Design review of a minibinder against the cyclin-dependent kinases regulatory subunit

Target sequence: MYHHYHAFQGRKLTDQERARVLEFQDSIHYSPRYSDDNYEYRHVMLPKAMLKVIPSDYFNSEVGTLRILTEDEWRGLGITQSLGWEHYECHAPEPHILLFKRPLNYEAELRAATAAAQQQQQQQQQQQQQQQQHQTQSISNDMQVPPQIS

Starting binder sequence: MKRVRLKVYVPPNEKLTDEEVRRILEKFLSKFGRPRRVRVETADGKTYSITLTDVDPDDEEEREDLRLALYFMLRRYGIRVLEVEVSD

In silico complex, binder last:
């Protein structure tokens, strides 16, 4: 069975770098959402002073704006928003603005996938419980210890 | 009654008619953040006058978000917005 830990994607901030950027977390501004027929969008505005403490390898050296960041990377800067948002463009005239998008049907598809996974997990747990009952019954001729259920 | 007026300058383009631009503006702005009443008028297809009710003209963050969102949304339709002015 796979373990559920999440491996960091991208360049992780050091503890000192993260402490410096998080001093600005409460000053990050989040726009209302807006949409076209396929996606919803949001722009997130970092304080301009925050750019001075973001590590240089988070920037596109050719243009001087932030590069496209992974979810782990922009969450590491202290940007807090729900699942499914993708950083898709940097706005060169105003490099402190990050542009995010998410498919309009994202939450519905996530709920459907979560429900399917829960049904599979319940079926696997039922099969494992039936196998444990068989194994316990085979062993129980000497002593019986009920399995713990958690 | 609190309201905000926007003036959007749109250069001529080959992809969309004046009426299509007007409809995009109405659809987008009627749902920005929350449902709103929107009126969009143009006499020349280049300057669009937009009235939004139920917007606090003193809320500078909302006004800036409206300006930026209009700019970014219209670019996605291939429309290069030259200027967005926001007034009360």
């Amino acid at each position: 069975m796979y373990h559920h830990y999440h491996a960091f994607q991208g360049r992780k901030l050091t503890d000192q770098e993260r402490a410096r950027v998080l001093e600005f977390q409460d000053s990050i501004h989040y726009s209302p959402r807006y949409s076209d027929d396929n996606y919803e969008y949001r722009h997130v505005m970092l304080p301009k002073a925050m750019l001075k403490v973001i590590p240089s390898d988070y920037f596109n050296s050719e243009v001087g704006t932030l590069r496209i960041l992974t979810e782990d990377e922009w969450r590491g800067l202290g940007i807090t928003q729900s699942l499914g948002w993708e950083h898709y463009e940097c706005h060169a005239p105003e490099p402190h603005i990050l542009l995010f998008k998410r498919p309009l049907n994202y939450e519905a598809e996530l709920r459907a996938a979560t429900a399917a996974a829960q049904q599979q997990q319940q079926q696997q747990q039922q099969q494992q419980q039936q196998q444990q009952q068989h194994q316990t019954q085979s062993i129980s001729n000497d002593m019986q210890v009920p399995p713990q259920i958690s | 009654m609190k309201r905000v007026r926007l003036k959007v300058y749109v250069p001529p383009n080959e992809k969309l008619t004046d009426e299509e631009v007007r409809r995009i503006l109405e659809k987008f702005l009627s749902k920005f953040g929350r449902p709103r009443r929107v009126r969009v008028e143009t006499a020349d297809g280049k300057t669009y006058s937009i009235t939004l009710t139920d917007v606090d003209p003193d809320d500078e963050e909302e006004r800036e978000d409206l300006r930026l969102a209009l700019y970014f949304m219209l670019r996605r339709y291939g429309i290069r917005v030259l200027e967005v002015e926001v007034s009360d």

All structures and binding outcomes here are computed predictions, and none has been measured.

The first design is F28→D + K31→E, both in the binder's first helix, where F28 rests against target Y34 and K31 grazes target R33. Taken together, the edits appear to strongly disfavor predicted binding. Both new side chains only brush target S35. Losing an aromatic contact and adding negative charge near target D36 and D37 may both hurt, but the edits' effects cannot be separated.

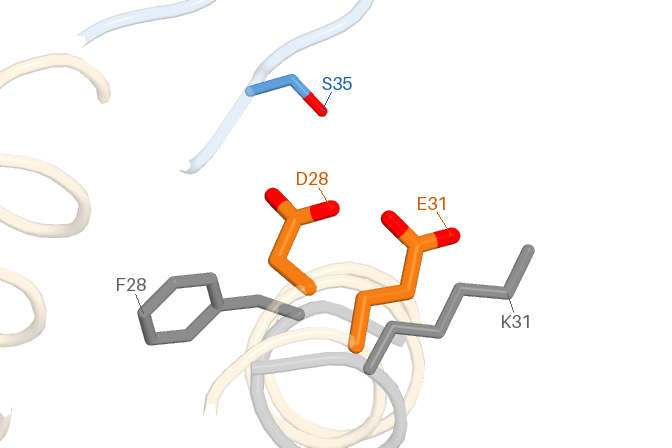
F28→D + K31→E near target S35, with the old binder laid onto the new pose, old side chains in gray, new ones in orange and target residues in blue. These views use one predicted model apiece and draw its polar contacts as dashes; a bond that most other predictions lack is treated as absent in the text.

F28→E replaces the same ring, the one against target Y34, without touching binder K31. With it applied, predicted binding is reduced. E28 lies against target D36 and close to D37, so a ring contact has probably been traded for charge repulsion.

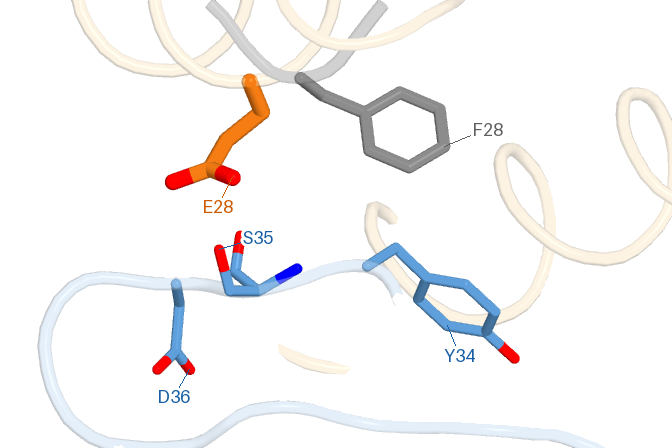
F28→E with target Y34, S35 and D36.

D65→Q alters a residue in the binder's second helix that hydrogen bonds to target H29 and H43 and sits against S31 and P32. This variant's modelled grip is looser than before. Q65 keeps the hydrogen bonds but loses P32, which suggests that the site prefers aspartate's short reach, its charge, or both.

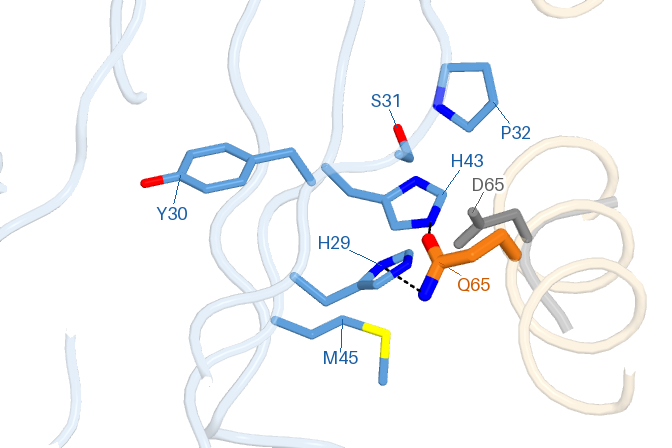
D65→Q with target H29, Y30, S31, P32, H43 and M45.

L16→V shortens a binder loop residue that has no lasting contact with the target. Under this variant, interaction is predicted to be favored. V16 also stays clear of the target, and binder R76 loses its salt bridge to target D36, so the contacts do not explain the gain. The edit enters the parent sequence.

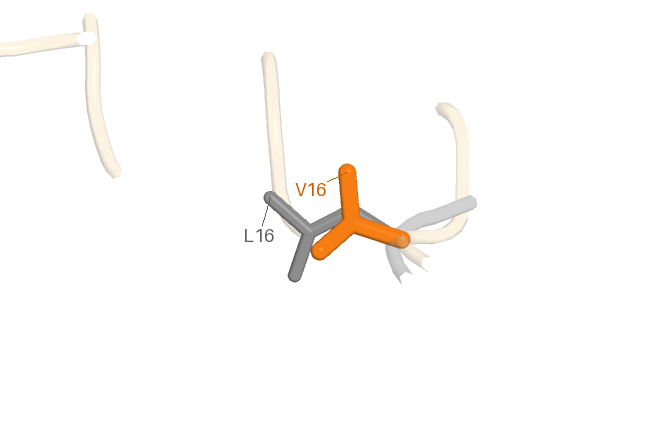
L16→V, with no target residue close enough to draw.

K31→A trims the first-helix lysine that grazes target R33. The computed verdict is reduced binding. A31 grazes R33 too, leaving no clear explanation at the interface, though the lysine's charge may suit the nearby acidic loop of the target.

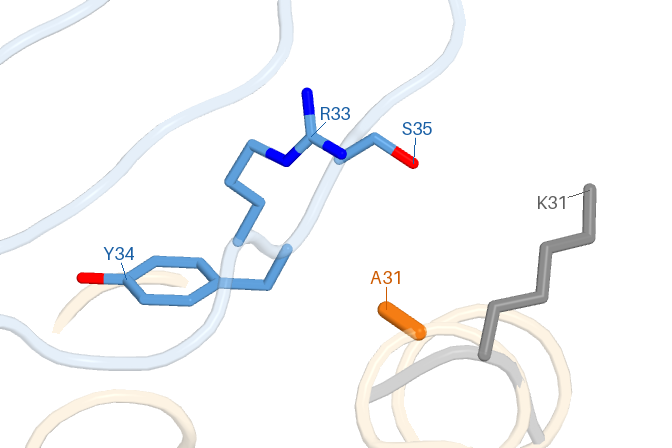
K31→A with target R33, Y34 and S35.

K27→N replaces a first-helix lysine that forms a salt bridge with target D37. Taken on its own, the edit appears to disfavor predicted binding. In this pose N27 finds no steady partner, so the likely cost is a bridge lost with nothing local to replace it, even though binder R76 regains its bridge to target D36.

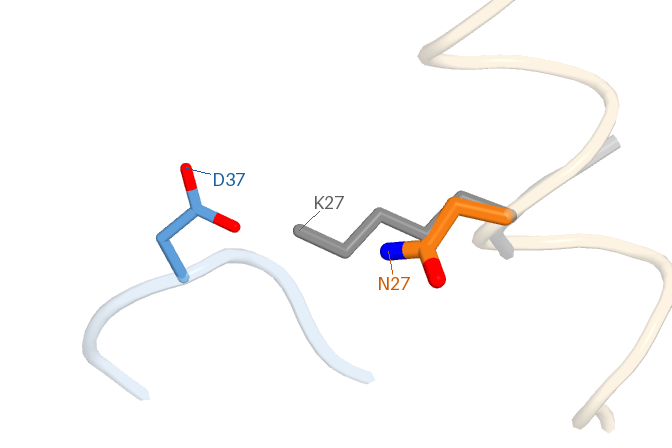
K27→N with target D37.

K27→N + T51→V pairs that edit with one in the binder's third strand, where T51 makes no steady target contact. With both applied, predicted binding is roughly maintained. N27 now brushes target D37, while V51 stays off the interface. Valine suits strands and may offset the lost bridge indirectly, but the parent sequence keeps neither edit.

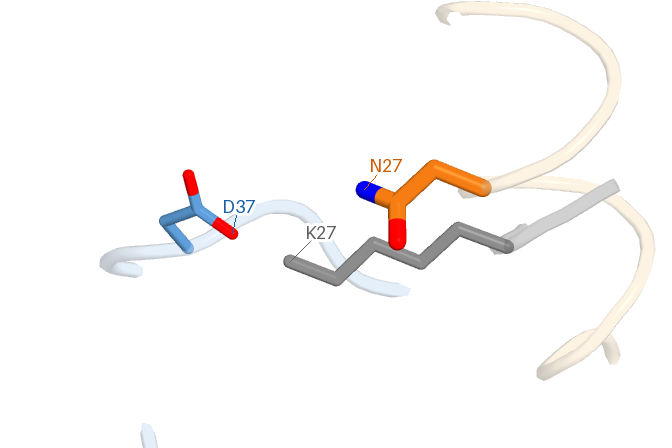
K27→N with target D37, in the design that also carries T51→V.

R67→L changes a second-helix arginine that bridges to target E94 in the starting design but only skims it in the parent sequence. The variant's predicted grip is looser than before. L67 makes no steady contact, and the backbone hydrogen bond between binder G33 and target R33 disappears. Even a loosely placed positive charge may be useful near E94.

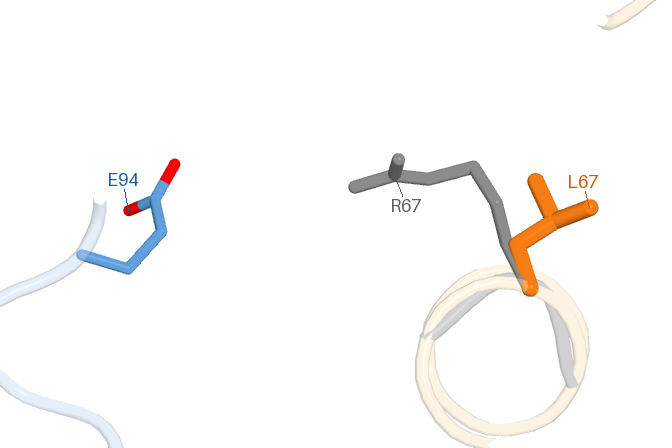
R67→L with target E94.

E61→Q + R75→E edits both ends of the second helix's binding face, where E61 leans on target H29 and R75 forms a salt bridge with target E89. Under this variant, interaction is expected to be favored. Q61 adds a hydrogen bond to H29, and E75 settles against target C90 and H91, hydrogen bonding to the H91 backbone. Binder Y71 and F72 leave H91, and F72 picks up C90. The new hydrogen bonds plausibly outweigh the lost bridge, though this design cannot apportion credit. Both edits join the parent sequence.

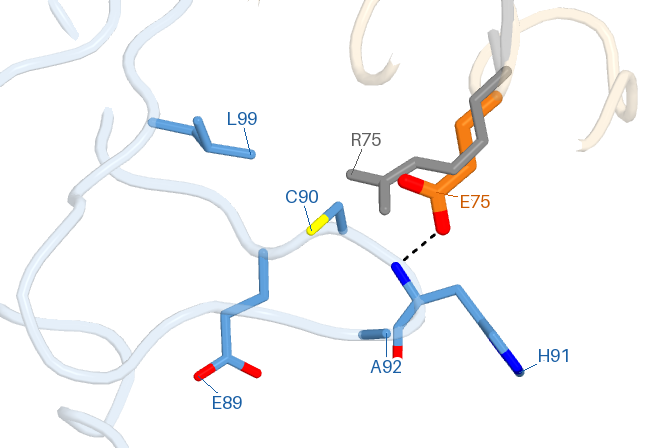
R75→E with target E89, C90, H91, A92 and L99.

V21→L enlarges a first-helix residue with no lasting target contact. The predicted verdict is reduced binding. L21 makes no such contact either, so the interface offers no reason; the extra bulk may disturb the binder's own packing.

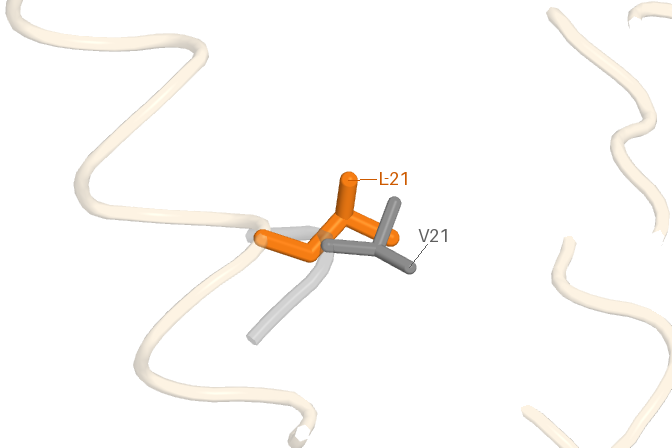
V21→L, with no target residue close enough to draw.

F32→M replaces a binder loop ring that lies against target P32 and Y34. By itself, the edit appears to disfavor modelled binding. M32 keeps Y34 but loses P32, and binder R76 comes away from target Y41. A flexible chain probably covers the proline and tyrosine less well than a flat ring does.

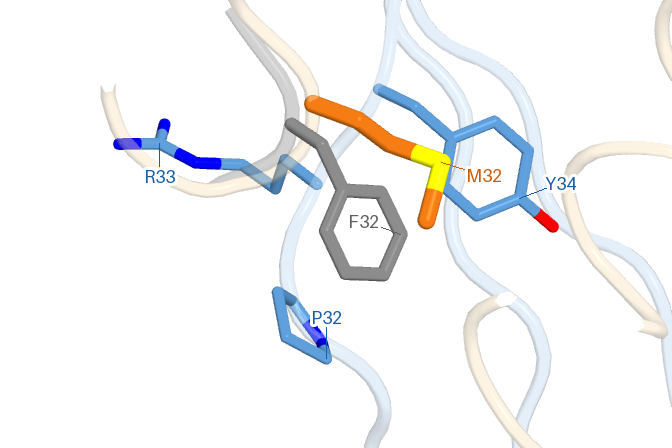
F32→M with target P32, R33 and Y34.

A69→L enlarges a small second-helix residue that sits against target Y34. With it applied, predicted binding is reduced. L69 still meets Y34, but binder M73 loses target D36, and binder E75 loses C90 and its hydrogen bond to the H91 backbone. Binder F28 gains target S35 and D36, suggesting that the added bulk shifts how the binder sits.

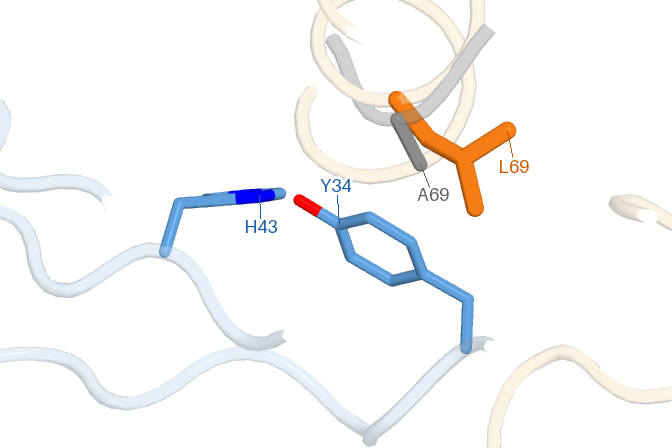
A69→L with target Y34 and H43.

K27→N is tried again, now on a parent sequence carrying Q61 and E75, with K27 still bridging to target D37. This time the computed grip is tighter than before. N27 hydrogen bonds to D37, which it does not do in either earlier design. Asparagine seems to pay off only when the pose lets it make that bond. The edit is carried forward.

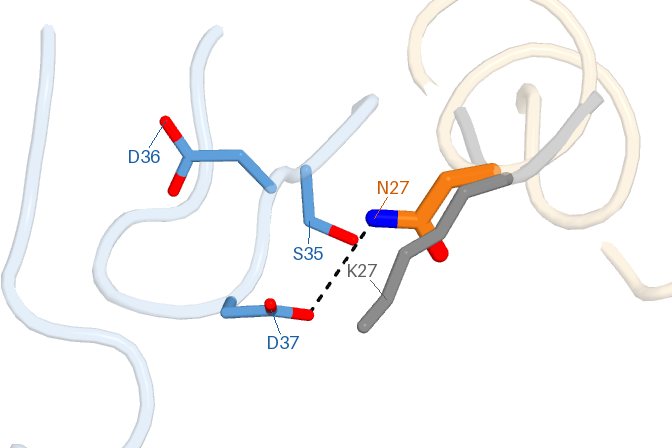
K27→N with target S35, D36 and D37.

D65→K reverses the charge of the binder aspartate that hydrogen bonds to target H29 and H43 and nestles against S31 and P32. Under this variant, interaction is predicted to be strongly disfavored. K65 reaches toward the backbone of target Y30 and gives up its side-chain hydrogen bonds to the histidines. The hydrogen bonds from binder G33 to target R33 and binder R76 to target Y41 also go. As with glutamine, a longer side chain without negative charge seems to fit poorly.

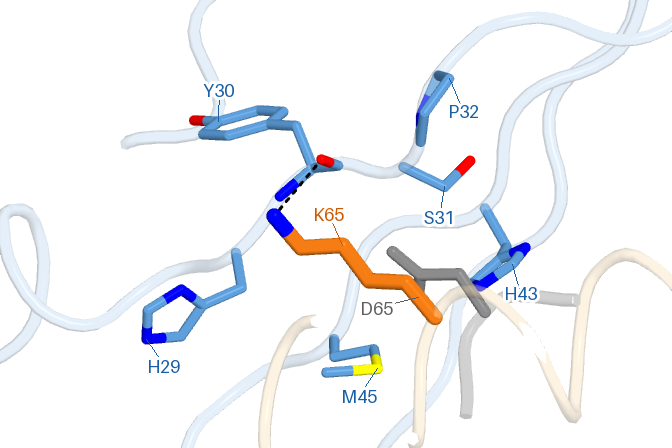
D65→K with target H29, Y30, S31, P32, H43 and M45.

F32→E puts an acid in place of the binder ring covering target P32 and Y34. The computed verdict is greatly reduced binding. E32 has no steady contact, and binder G33 and E75 lose their hydrogen bonds to the target backbone. Methionine retains part of the nonpolar contact and glutamate none, which may explain the larger loss.

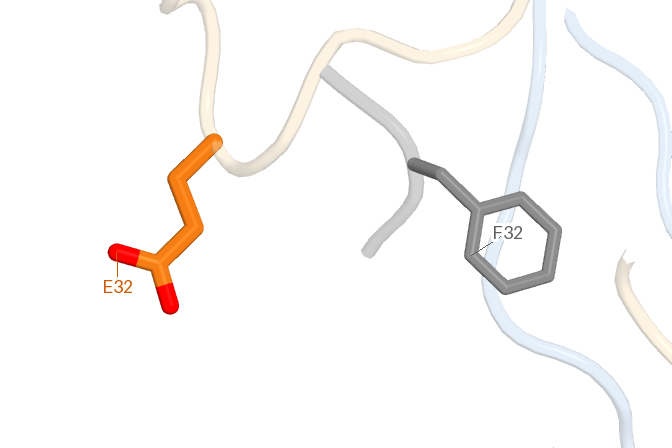
F32→E, with the old binder laid onto the new pose and no target residue close enough to draw.

Q61→E restores the binder's original glutamate where Q61 touches and hydrogen bonds to target H29. Taken on its own, the edit appears about neutral for predicted binding. E61 keeps the contact without the hydrogen bond, and binder R76 gains target Y88. That bond therefore seems dispensable, pointing to R75→E as the likelier source of the earlier joint gain. The parent sequence keeps Q61.

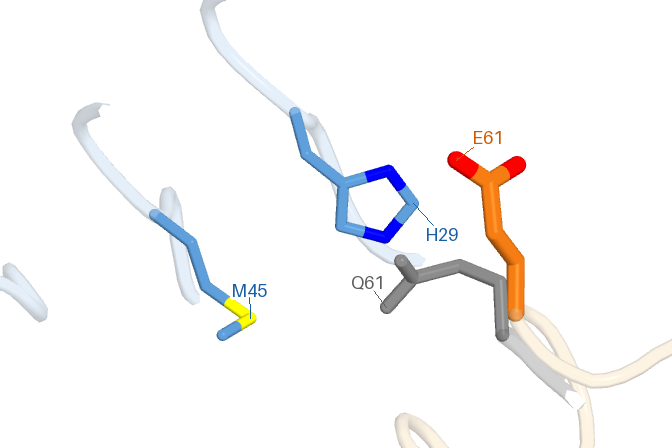
Q61→E with target H29 and M45.

The best design overall is L16→V + K27→N + E61→Q + R75→E. It is predicted to bind far better than the starting design, with a confidently modelled interface.

Final binder sequence: MKRVRLKVYVPPNEKVTDEEVRRILENFLSKFGRPRRVRVETADGKTYSITLTDVDPDDEQEREDLRLALYFMLERYGIRVLEVEVSD

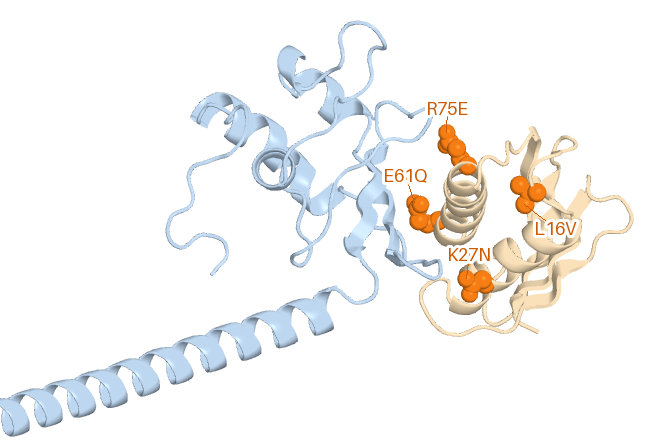
The whole final complex, with the target pale blue, the binder pale orange and side chains that differ from the start as orange spheres.

The predictions favor a binder whose second helix lays nonpolar side chains across the target's strands and adjoining loop: L68 on target H43, M45 and I97, F72 on H43, C90, I97 and L99, and M73 on Y34 and Y41. These positions, like binder R76 against target Y41, are never varied, so their contacts are the only evidence for them. Around target P32 and Y34, the predictions favor an aromatic ring at binder position 32, with a small residue at 69 and the backbone of binder G33 bonded to target R33.

Among the polar positions, they favor aspartate at binder 65 for target H29 and H43, glutamate at 75 for the H91 backbone, and asparagine at 27 provided it can hydrogen bond to D37. Position 61 accepts glutamine or glutamate, and valine is preferred to leucine at 16 and 21, away from the interface. They disfavor acids at binder 28 or 32, longer neutral or positive side chains at 65, extra bulk at 69, and removal of the positive charges at 31 and 67.